Researcher: The target is a thioredoxin family protein from Archaea.

Target sequence: MLAMFETSEKKELMGKIAKEKSLVLFYASWCPDCARFMPTFNSLASKTKVTLLKAVIDEDENPIWDDFKIGRVPTVVLFENGKEKGRVEEKGGSIDAAKLKRLL

Starting binder: DDEDDEEWEQRIIDIIKRRLLEIRRRFGNSRRTRELMRREIDRIYEATGSRRIRYVLLNFLDELDDQ

Modelled complex:
């Protein structure tokens, strides 16, 4: 994986997660907790062979929010065979590191 | 109107934070009280459509739960 894929488009995201096991970070650029978490998410590239993807969902009307049931940001979701296998939502401004490790 | 959307959202956030604190003060720190506060956040989201307001208020609710 030479570059981390990022999209705001539901169709592109759906296409990626249907094809390969993927860990997806859902985030918004206006989200301070997302910015703080980003280095941790990026560091996973050296720790797993799972494809890392980013979904940037700044706009309130972006269908990704509801269609993937994203109620909080940042949220990390693992997909395998087109199915959600687990997720870790932020709580109190952070992603629980132990839960994130167990997800992978 | 020359008002910045971020200023409007912040005013709503401030108002709702005060209302959530009043709910907590009146009804205590219980599961039912947390449900009432969450419903208020949901009503504000339904009225505004703002994911940012929801983000801030849910984090605030988490802070209150830690008390």
């Amino acid at each position: 994986m030479l570059a981390m894929f990022e999209t705001s488009e539901k169709k592109e995201l759906m296409g990626k997660i249907a094809k390969e096991k993927s860990l997806v970070l859902f985030y918004a650029s206006w989200c301070p907790d997302c910015a703080r978490f980003m280095p941790t998410f990026n560091s996973l590239a050296s720790k797993t062979k799972v494809t890392l993807l980013k979904a940037v969902i700044d706009e309130d009307e972006n269908p990704i929010w509801d269609d993937f049931k994203i109620g909080r940001v940042p949220t990390v979701v693992l997909f395998e065979n087109g199915k959600e296998k687990g997720r870790v939502e932020e709580k109190g401004g952070s992603i629980d590191a132990a839960k994130l490790k167990r997800l992978l | 109107d020359d008002e910045d959307d971020e200023e409007w959202e912040q005013r709503i956030i401030d108002i709702i934070k005060r209302r959530l604190l009043e709910i907590r003060r009146r009804f205590g720190n219980s599961r039912r009280t947390r449900e009432l506060m969450r419903r208020e956040i949901d009503r504000i989201y339904e009225a505004t459509g703002s994911r940012r307001i929801r983000y801030v208020l849910l984090n605030f609710l988490d802070e209150l739960d830690d008390q």

Modeller: All structures and binding effects here are computational predictions, not experimental measurements.

Researcher: What does R52W/R54E do to binding?

Modeller: It weakens predicted binding. In the binder's third helix, R52 lies against target W30 and R54 against target G71. With a bulky ring and a reversed charge there, the variant has no reliable placement, and either mutation could be responsible.

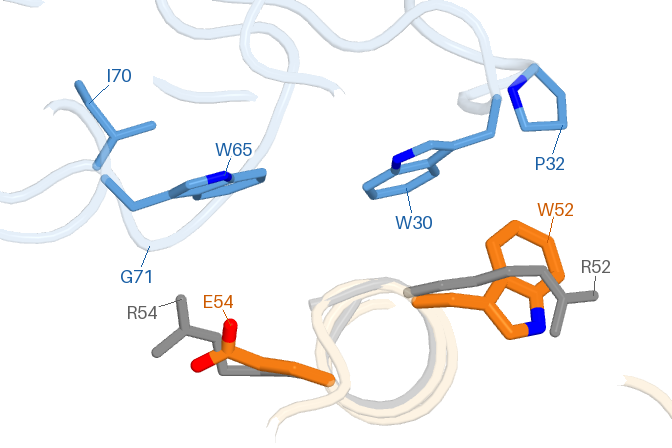
R52W/R54E near target W30 and G71, with old side chains gray, new ones orange and target residues blue. In every panel, a dashed line is a polar contact in that particular model; the description keeps to bonds found in a majority of the models.

Researcher: Is S50H/R51G/R54H/L58S a gain, a loss or neutral?

Modeller: A large predicted loss, with no dependable pose. Binder R51 normally rests against target W30, D60 and W65, hydrogen-bonds to D60 and forms a salt bridge with D66. Glycine removes that side chain, while serine shrinks the one touching target R72. Both are plausible costs, though four mutations cannot be separated.

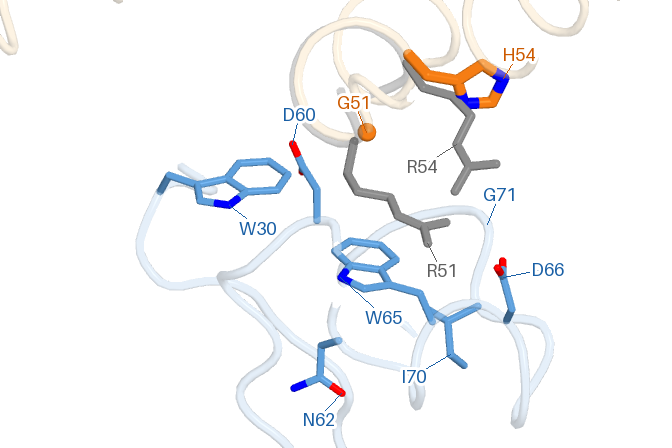
R51G and R54H, overlaid on the earlier pose, near target W30, D60, W65 and G71.

Researcher: If we swap in R51E/R52K/Y55W, does the binder hold on any differently?

Modeller: Yes, its predicted hold is far weaker and its position uncertain. Binder Y55 lies across target W30, C31, P32 and D33, hydrogen-bonding to D33's side chain and backbone. Tryptophan is larger and lacks the hydroxyl, and glutamate at 51 would face acidic target D60 and D66.

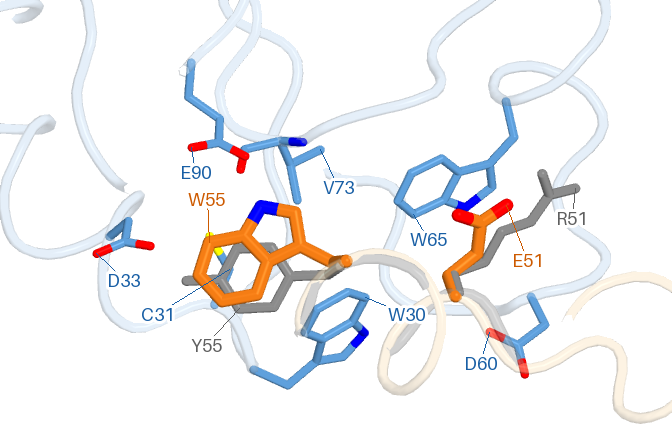
Y55W and R51E, overlaid on the earlier pose, near target W30, D33 and D60.

Researcher: What does G49N/R51Y/R52L do?

Modeller: It sharply weakens predicted binding, leaving no credible pose. Tyrosine might suit the target's tryptophans, but cannot replace R51's salt bridge. The variant also alters the binder's R52 contact with target W30, and a loop glycine grazing target D60.

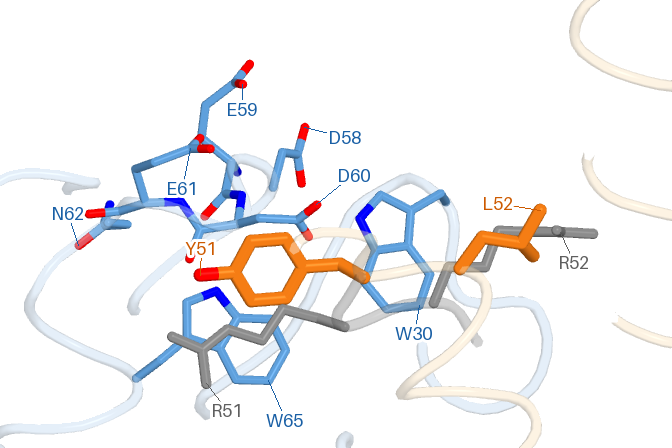
R51Y and R52L, overlaid on the earlier pose, near target W30, D60 and W65.

Researcher: How would you label R51L/L58I/D62S?

Modeller: A large predicted loss, without a settled pose. Binder D62 ordinarily pairs with target R72 and hydrogen-bonds to target G92's backbone. Leucine at 51 and serine at 62 remove charges at both ends of the contact surface, which may explain it.

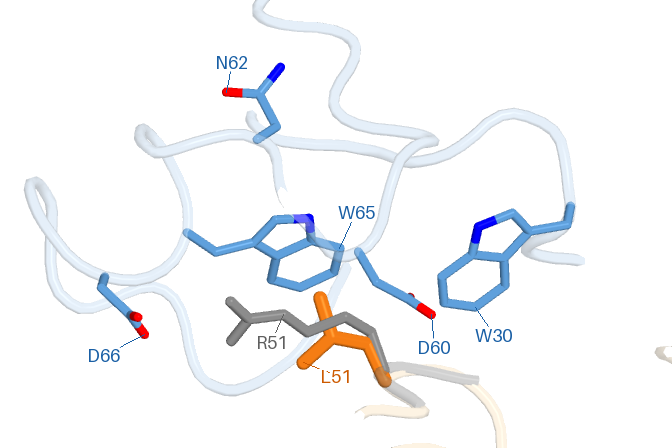
R51L, overlaid on the earlier pose, near target W30, W65 and D66.

Researcher: Does D4E/I16V/M37L/D65E change the binder's hold?

Modeller: Yes, it is predicted to hold better, and becomes the working design. Binder D65 had no lasting contact, whereas E65 forms a salt bridge with target K91, presumably thanks to its extra reach. Binder R54's contact with target G71 fades. The other mutations lie away from the interface, but may contribute.

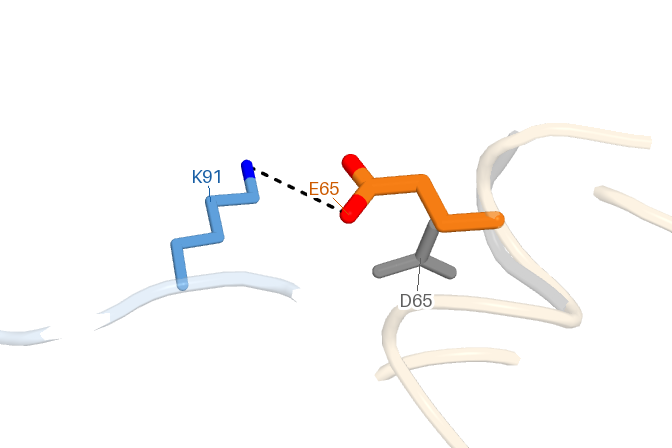
D65E beside target K91.

Researcher: What does Y55F/L58F/N59D/D62E do to binding?

Modeller: It greatly weakens predicted binding, and no clear pose emerges. Binder N59 hydrogen-bonds to target D33 and R72, so aspartate would put a negative charge beside D33. Phenylalanine at 55 loses the hydroxyl, and larger residues at 58 and 62 may fit poorly around target R72.

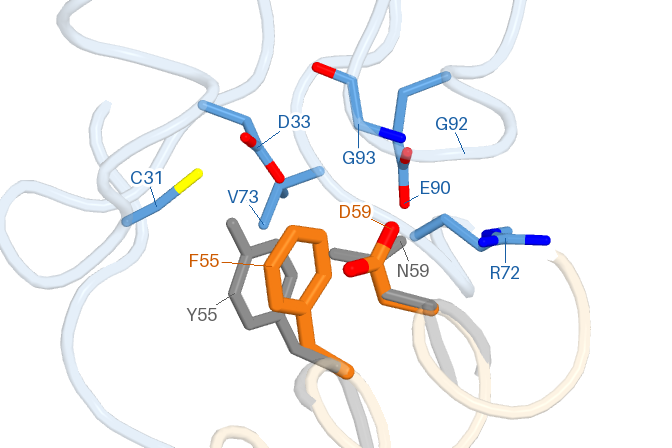
Y55F and N59D, overlaid on the earlier pose, near target D33 and R72.

Researcher: Gain, loss or neutral for R54K/D62S?

Modeller: A large predicted loss, with placement unresolved. Binder R54 now only brushes target G71, and lysine keeps its charge. I therefore suspect D62S more, since serine cannot maintain the salt bridge with target R72.

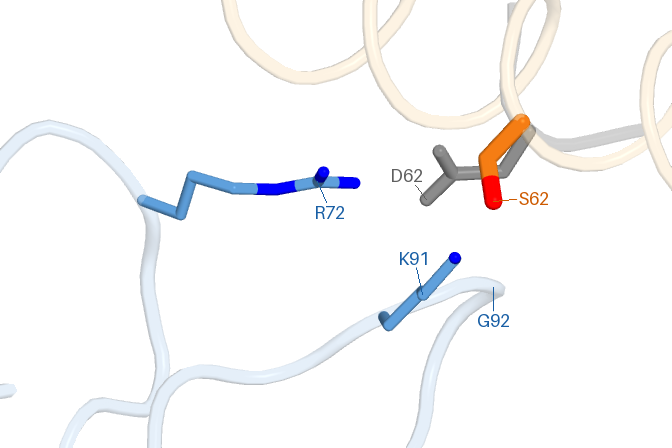
D62S, overlaid on the earlier pose, near target R72, K91 and G92.

Researcher: With Y55I/D62Q, does the binder hold on differently?

Modeller: Yes, far less well in the predictions, which give no trustworthy pose. Isoleucine lacks the ring and hydroxyl that Y55 presents to target residues W30 through D33. Glutamine can hydrogen-bond, but offers target R72 no opposite charge.

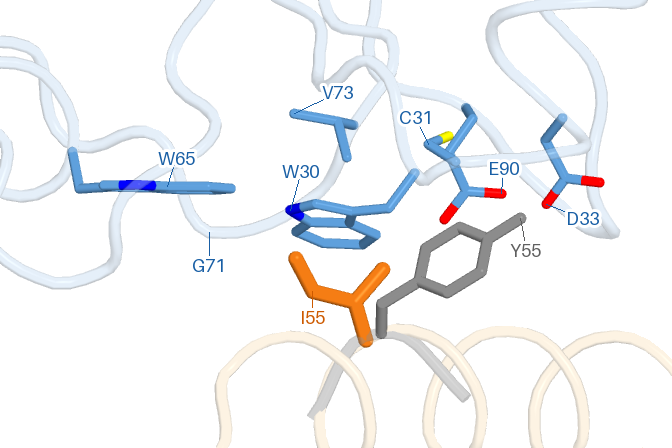
Y55I near target W30, C31 and D33.

Researcher: What does W8R/N59R do?

Modeller: It strengthens predicted binding, and we carry both mutations forward. Binder N59's hydrogen bonds to target D33 and R72 give way to R59 salt bridges with target D33 and E90, plus contact with G92 and G93. A long, positive side chain seems suited to this acidic spot. Binder R54 also regains target G71. Position 8 makes no stable contact, though an indirect effect is possible.

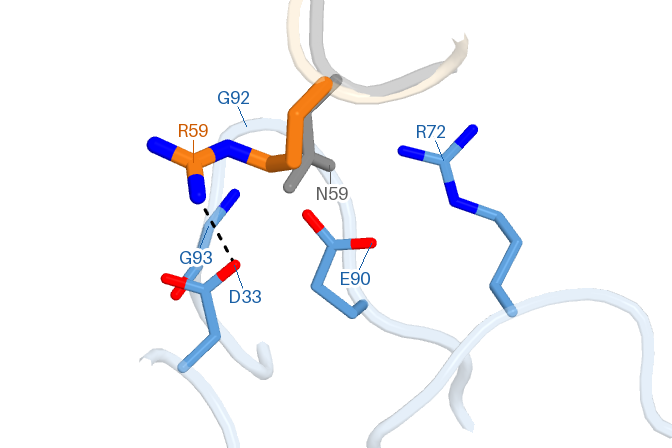
N59R near target D33, E90, G92 and G93.

Researcher: How would you label R51E/Y55K?

Modeller: A large predicted loss, with no convincing placement. Glutamate would likely repel target D66, which R51 attracts. Flexible lysine at 55 might pair with target D33, but cannot reproduce tyrosine's flat surface against target W30 and P32.

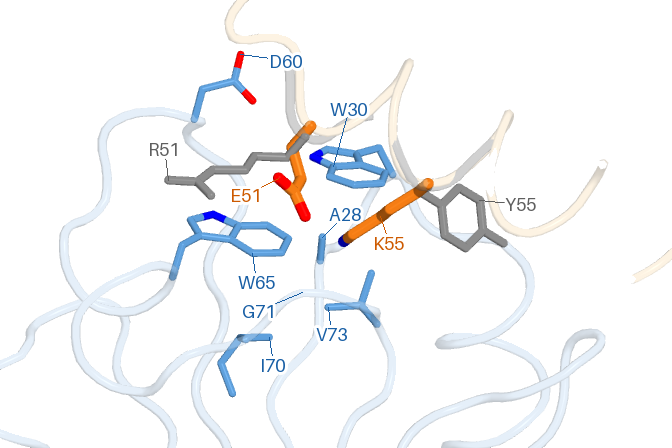
R51E and Y55K, overlaid on the earlier pose, near target W30, D60 and W65.

Researcher: If we swap in R51D/R52H/R59N, does the hold change?

Modeller: Yes, predicted binding drops steeply and the pose becomes unreliable. Restoring asparagine gives up R59's salt bridges, yet earlier designs dock with N59. That points toward the other mutations, particularly a short, acidic residue at 51 facing target D60 and D66.

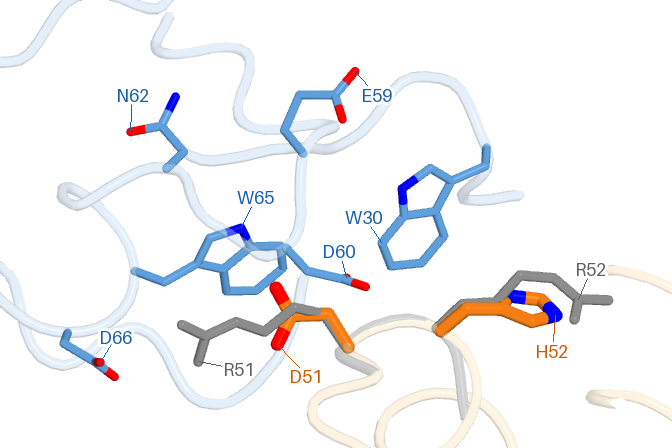
R51D and R52H, overlaid on the earlier pose, near target W30, D60 and D66.

Researcher: What does L58F/D62I do to binding?

Modeller: It weakens predicted binding greatly, leaving the pose in doubt. In the working design, binder D62 forms salt bridges with target R72 and K91, and isoleucine can make neither. Phenylalanine may also crowd target R72, where L58 rests.

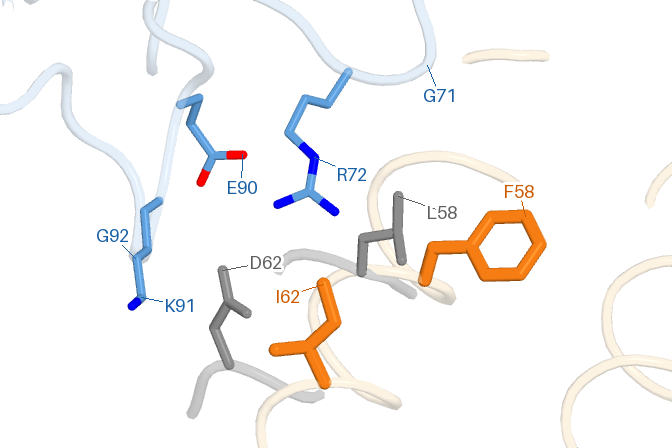
D62I and L58F near target R72, K91 and G92.

Researcher: Is R31A/R51H/R59K a gain, a loss or neutral?

Modeller: A predicted loss. Binder H51 still touches target D60 and W65 and keeps the backbone hydrogen bond to D60, but loses W30, the D66 salt bridge and the side-chain bond to D60's backbone. Binder K59 retains only the salt bridge with target D33. Both seem to lack arginine's reach and broad bonding tip. Position 31 is outside the interface.

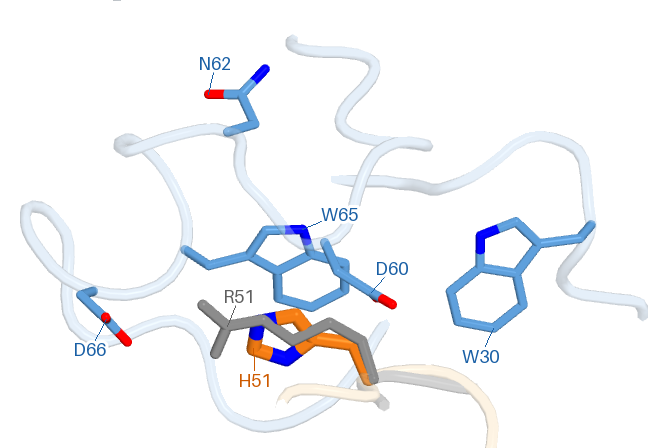
R51H near target W30, D60, W65 and D66.

Researcher: Does the binder hold on differently with E9R/D66A?

Modeller: Yes, it holds better in the predictions, so this is the new working design. Neither binder position contacts the target consistently, before or after, so contacts don't explain the gain. Both mutations make an acidic binder less negative, which might matter.

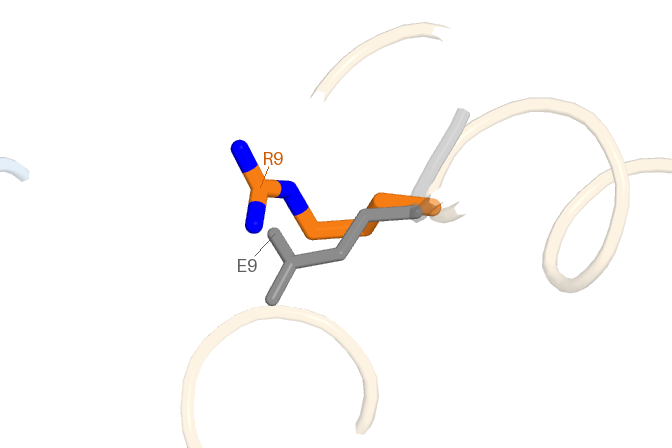
E9R, with no target residue close enough to draw.

Researcher: What does S50I/R51A/R59Y/D62E do?

Modeller: It sharply weakens predicted binding, with no firm pose. Alanine and tyrosine remove the binder arginines that pair with target D66, D33 and E90. Glutamate keeps the charge at 62, but its length may disturb the fit against target G92. Their individual costs are unknown.

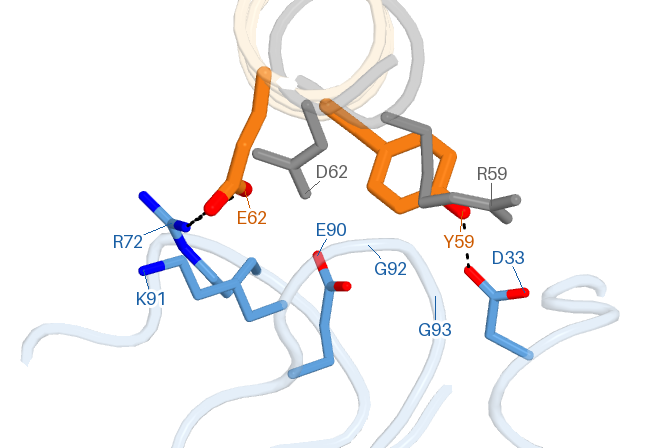
R59Y and D62E near target D33, R72, E90 and G92.

Researcher: And the label for Y55W/L58V/E65K?

Modeller: A large predicted loss, without a reliable placement. Binder Y55 now also touches target V73, and tryptophan may not fit that niche. Valine shortens the side chain against target R72, while lysine at 65 replaces an attraction to target K91 with a likely repulsion.

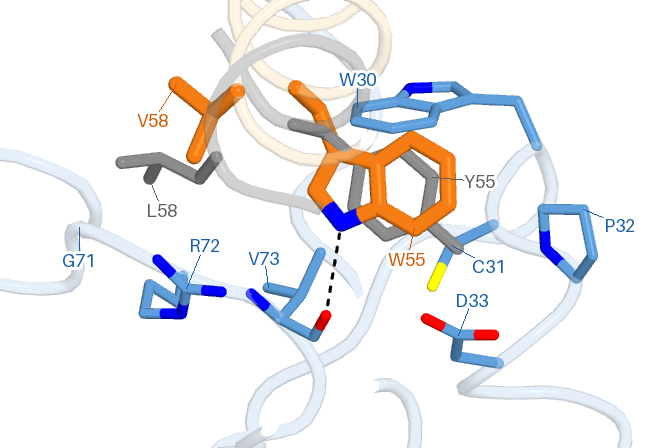
Y55W and L58V near target W30, D33, R72 and V73.

Researcher: If we swap in R51F/E65D, is the hold any different?

Modeller: Yes, it is predicted to be far weaker. Binder F51 keeps only the backbone hydrogen bond to target D60 and contact with W65, so a ring appears to be a poor substitute for arginine. The shorter binder D65 also loses the salt bridge with target K91.

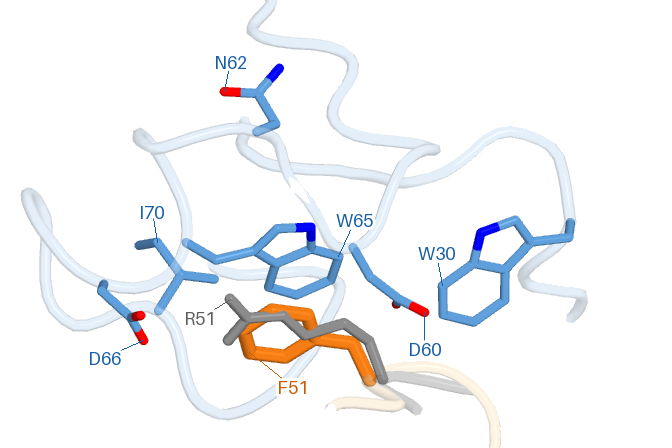
R51F near target W30, D60, W65 and D66.

Researcher: What does D1G/D2P/Y45F do to binding?

Modeller: It strengthens predicted binding, and all three mutations are kept. They sit at the binder's N-terminus and in its second helix, with no persistent target contact either way. Proline can suit the start of a helix, and two more negative charges disappear, but the contacts offer no explanation.

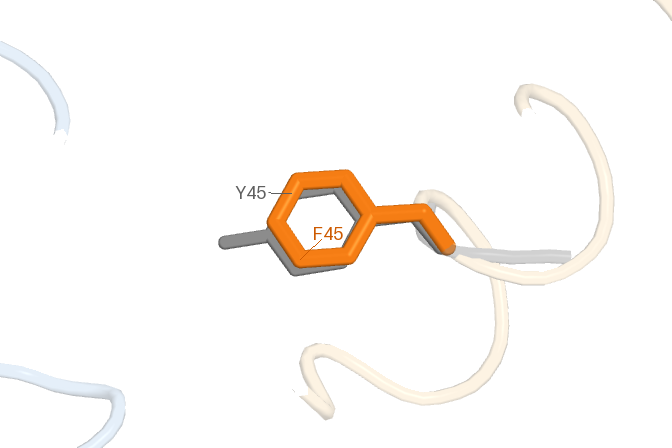
Y45F, with no target residue close enough to draw.

Researcher: Which design comes out best overall?

Modeller: This working design, with a confidently modelled interface and far better predicted binding than the start. It carries D1G/D2P/D4E/W8R/E9R/I16V/M37L/Y45F/N59R/D65E/D66A.

Final sequence: GPEEDEERRQRIIDIVKRRLLEIRRRFGNSRRTRELLRREIDRIFEATGSRRIRYVLLRFLDELEAQ

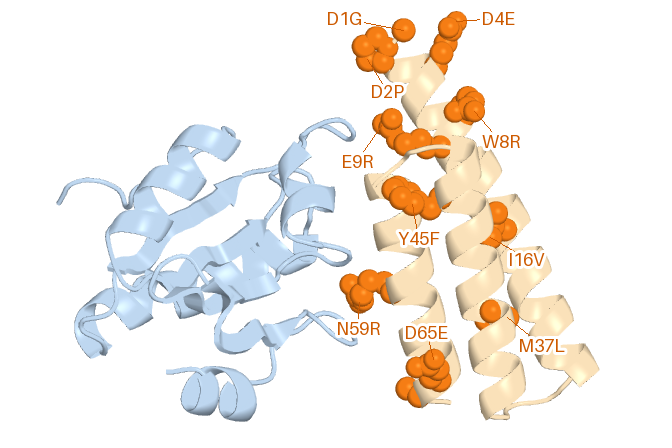
The final complex, with the target pale blue, the binder pale orange and side chains that differ from the start as orange spheres.

Researcher: What does this target want from a binder?

Modeller: The predictions favor one helix presenting positive residues, then negative ones, around a tyrosine. Binder R51 lies against target W30 and W65 while bonding to D60 and D66, with R52 also touching W30. Binder Y55 covers target W30 through D33 and V73, hydrogen-bonding to D33, and L58 rests against target R72. Binder R59 pairs with target D33 and lies along G92 and G93, though its E90 salt bridge is absent from the final model. Short, acidic D62 engages target R72, K91 and G92, and the longer E65 reaches K91.

The predictions disfavor replacing binder R51, Y55, L58 or D62, even with similar residues. They also argue against acids at 51 or 59, facing the target's aspartates, and a positive charge at 65. Every variant combines mutations, so these preferences are inferred. Changes away from the interface appear in every improved design, and the predictions favor exploring those while preserving the central contacts.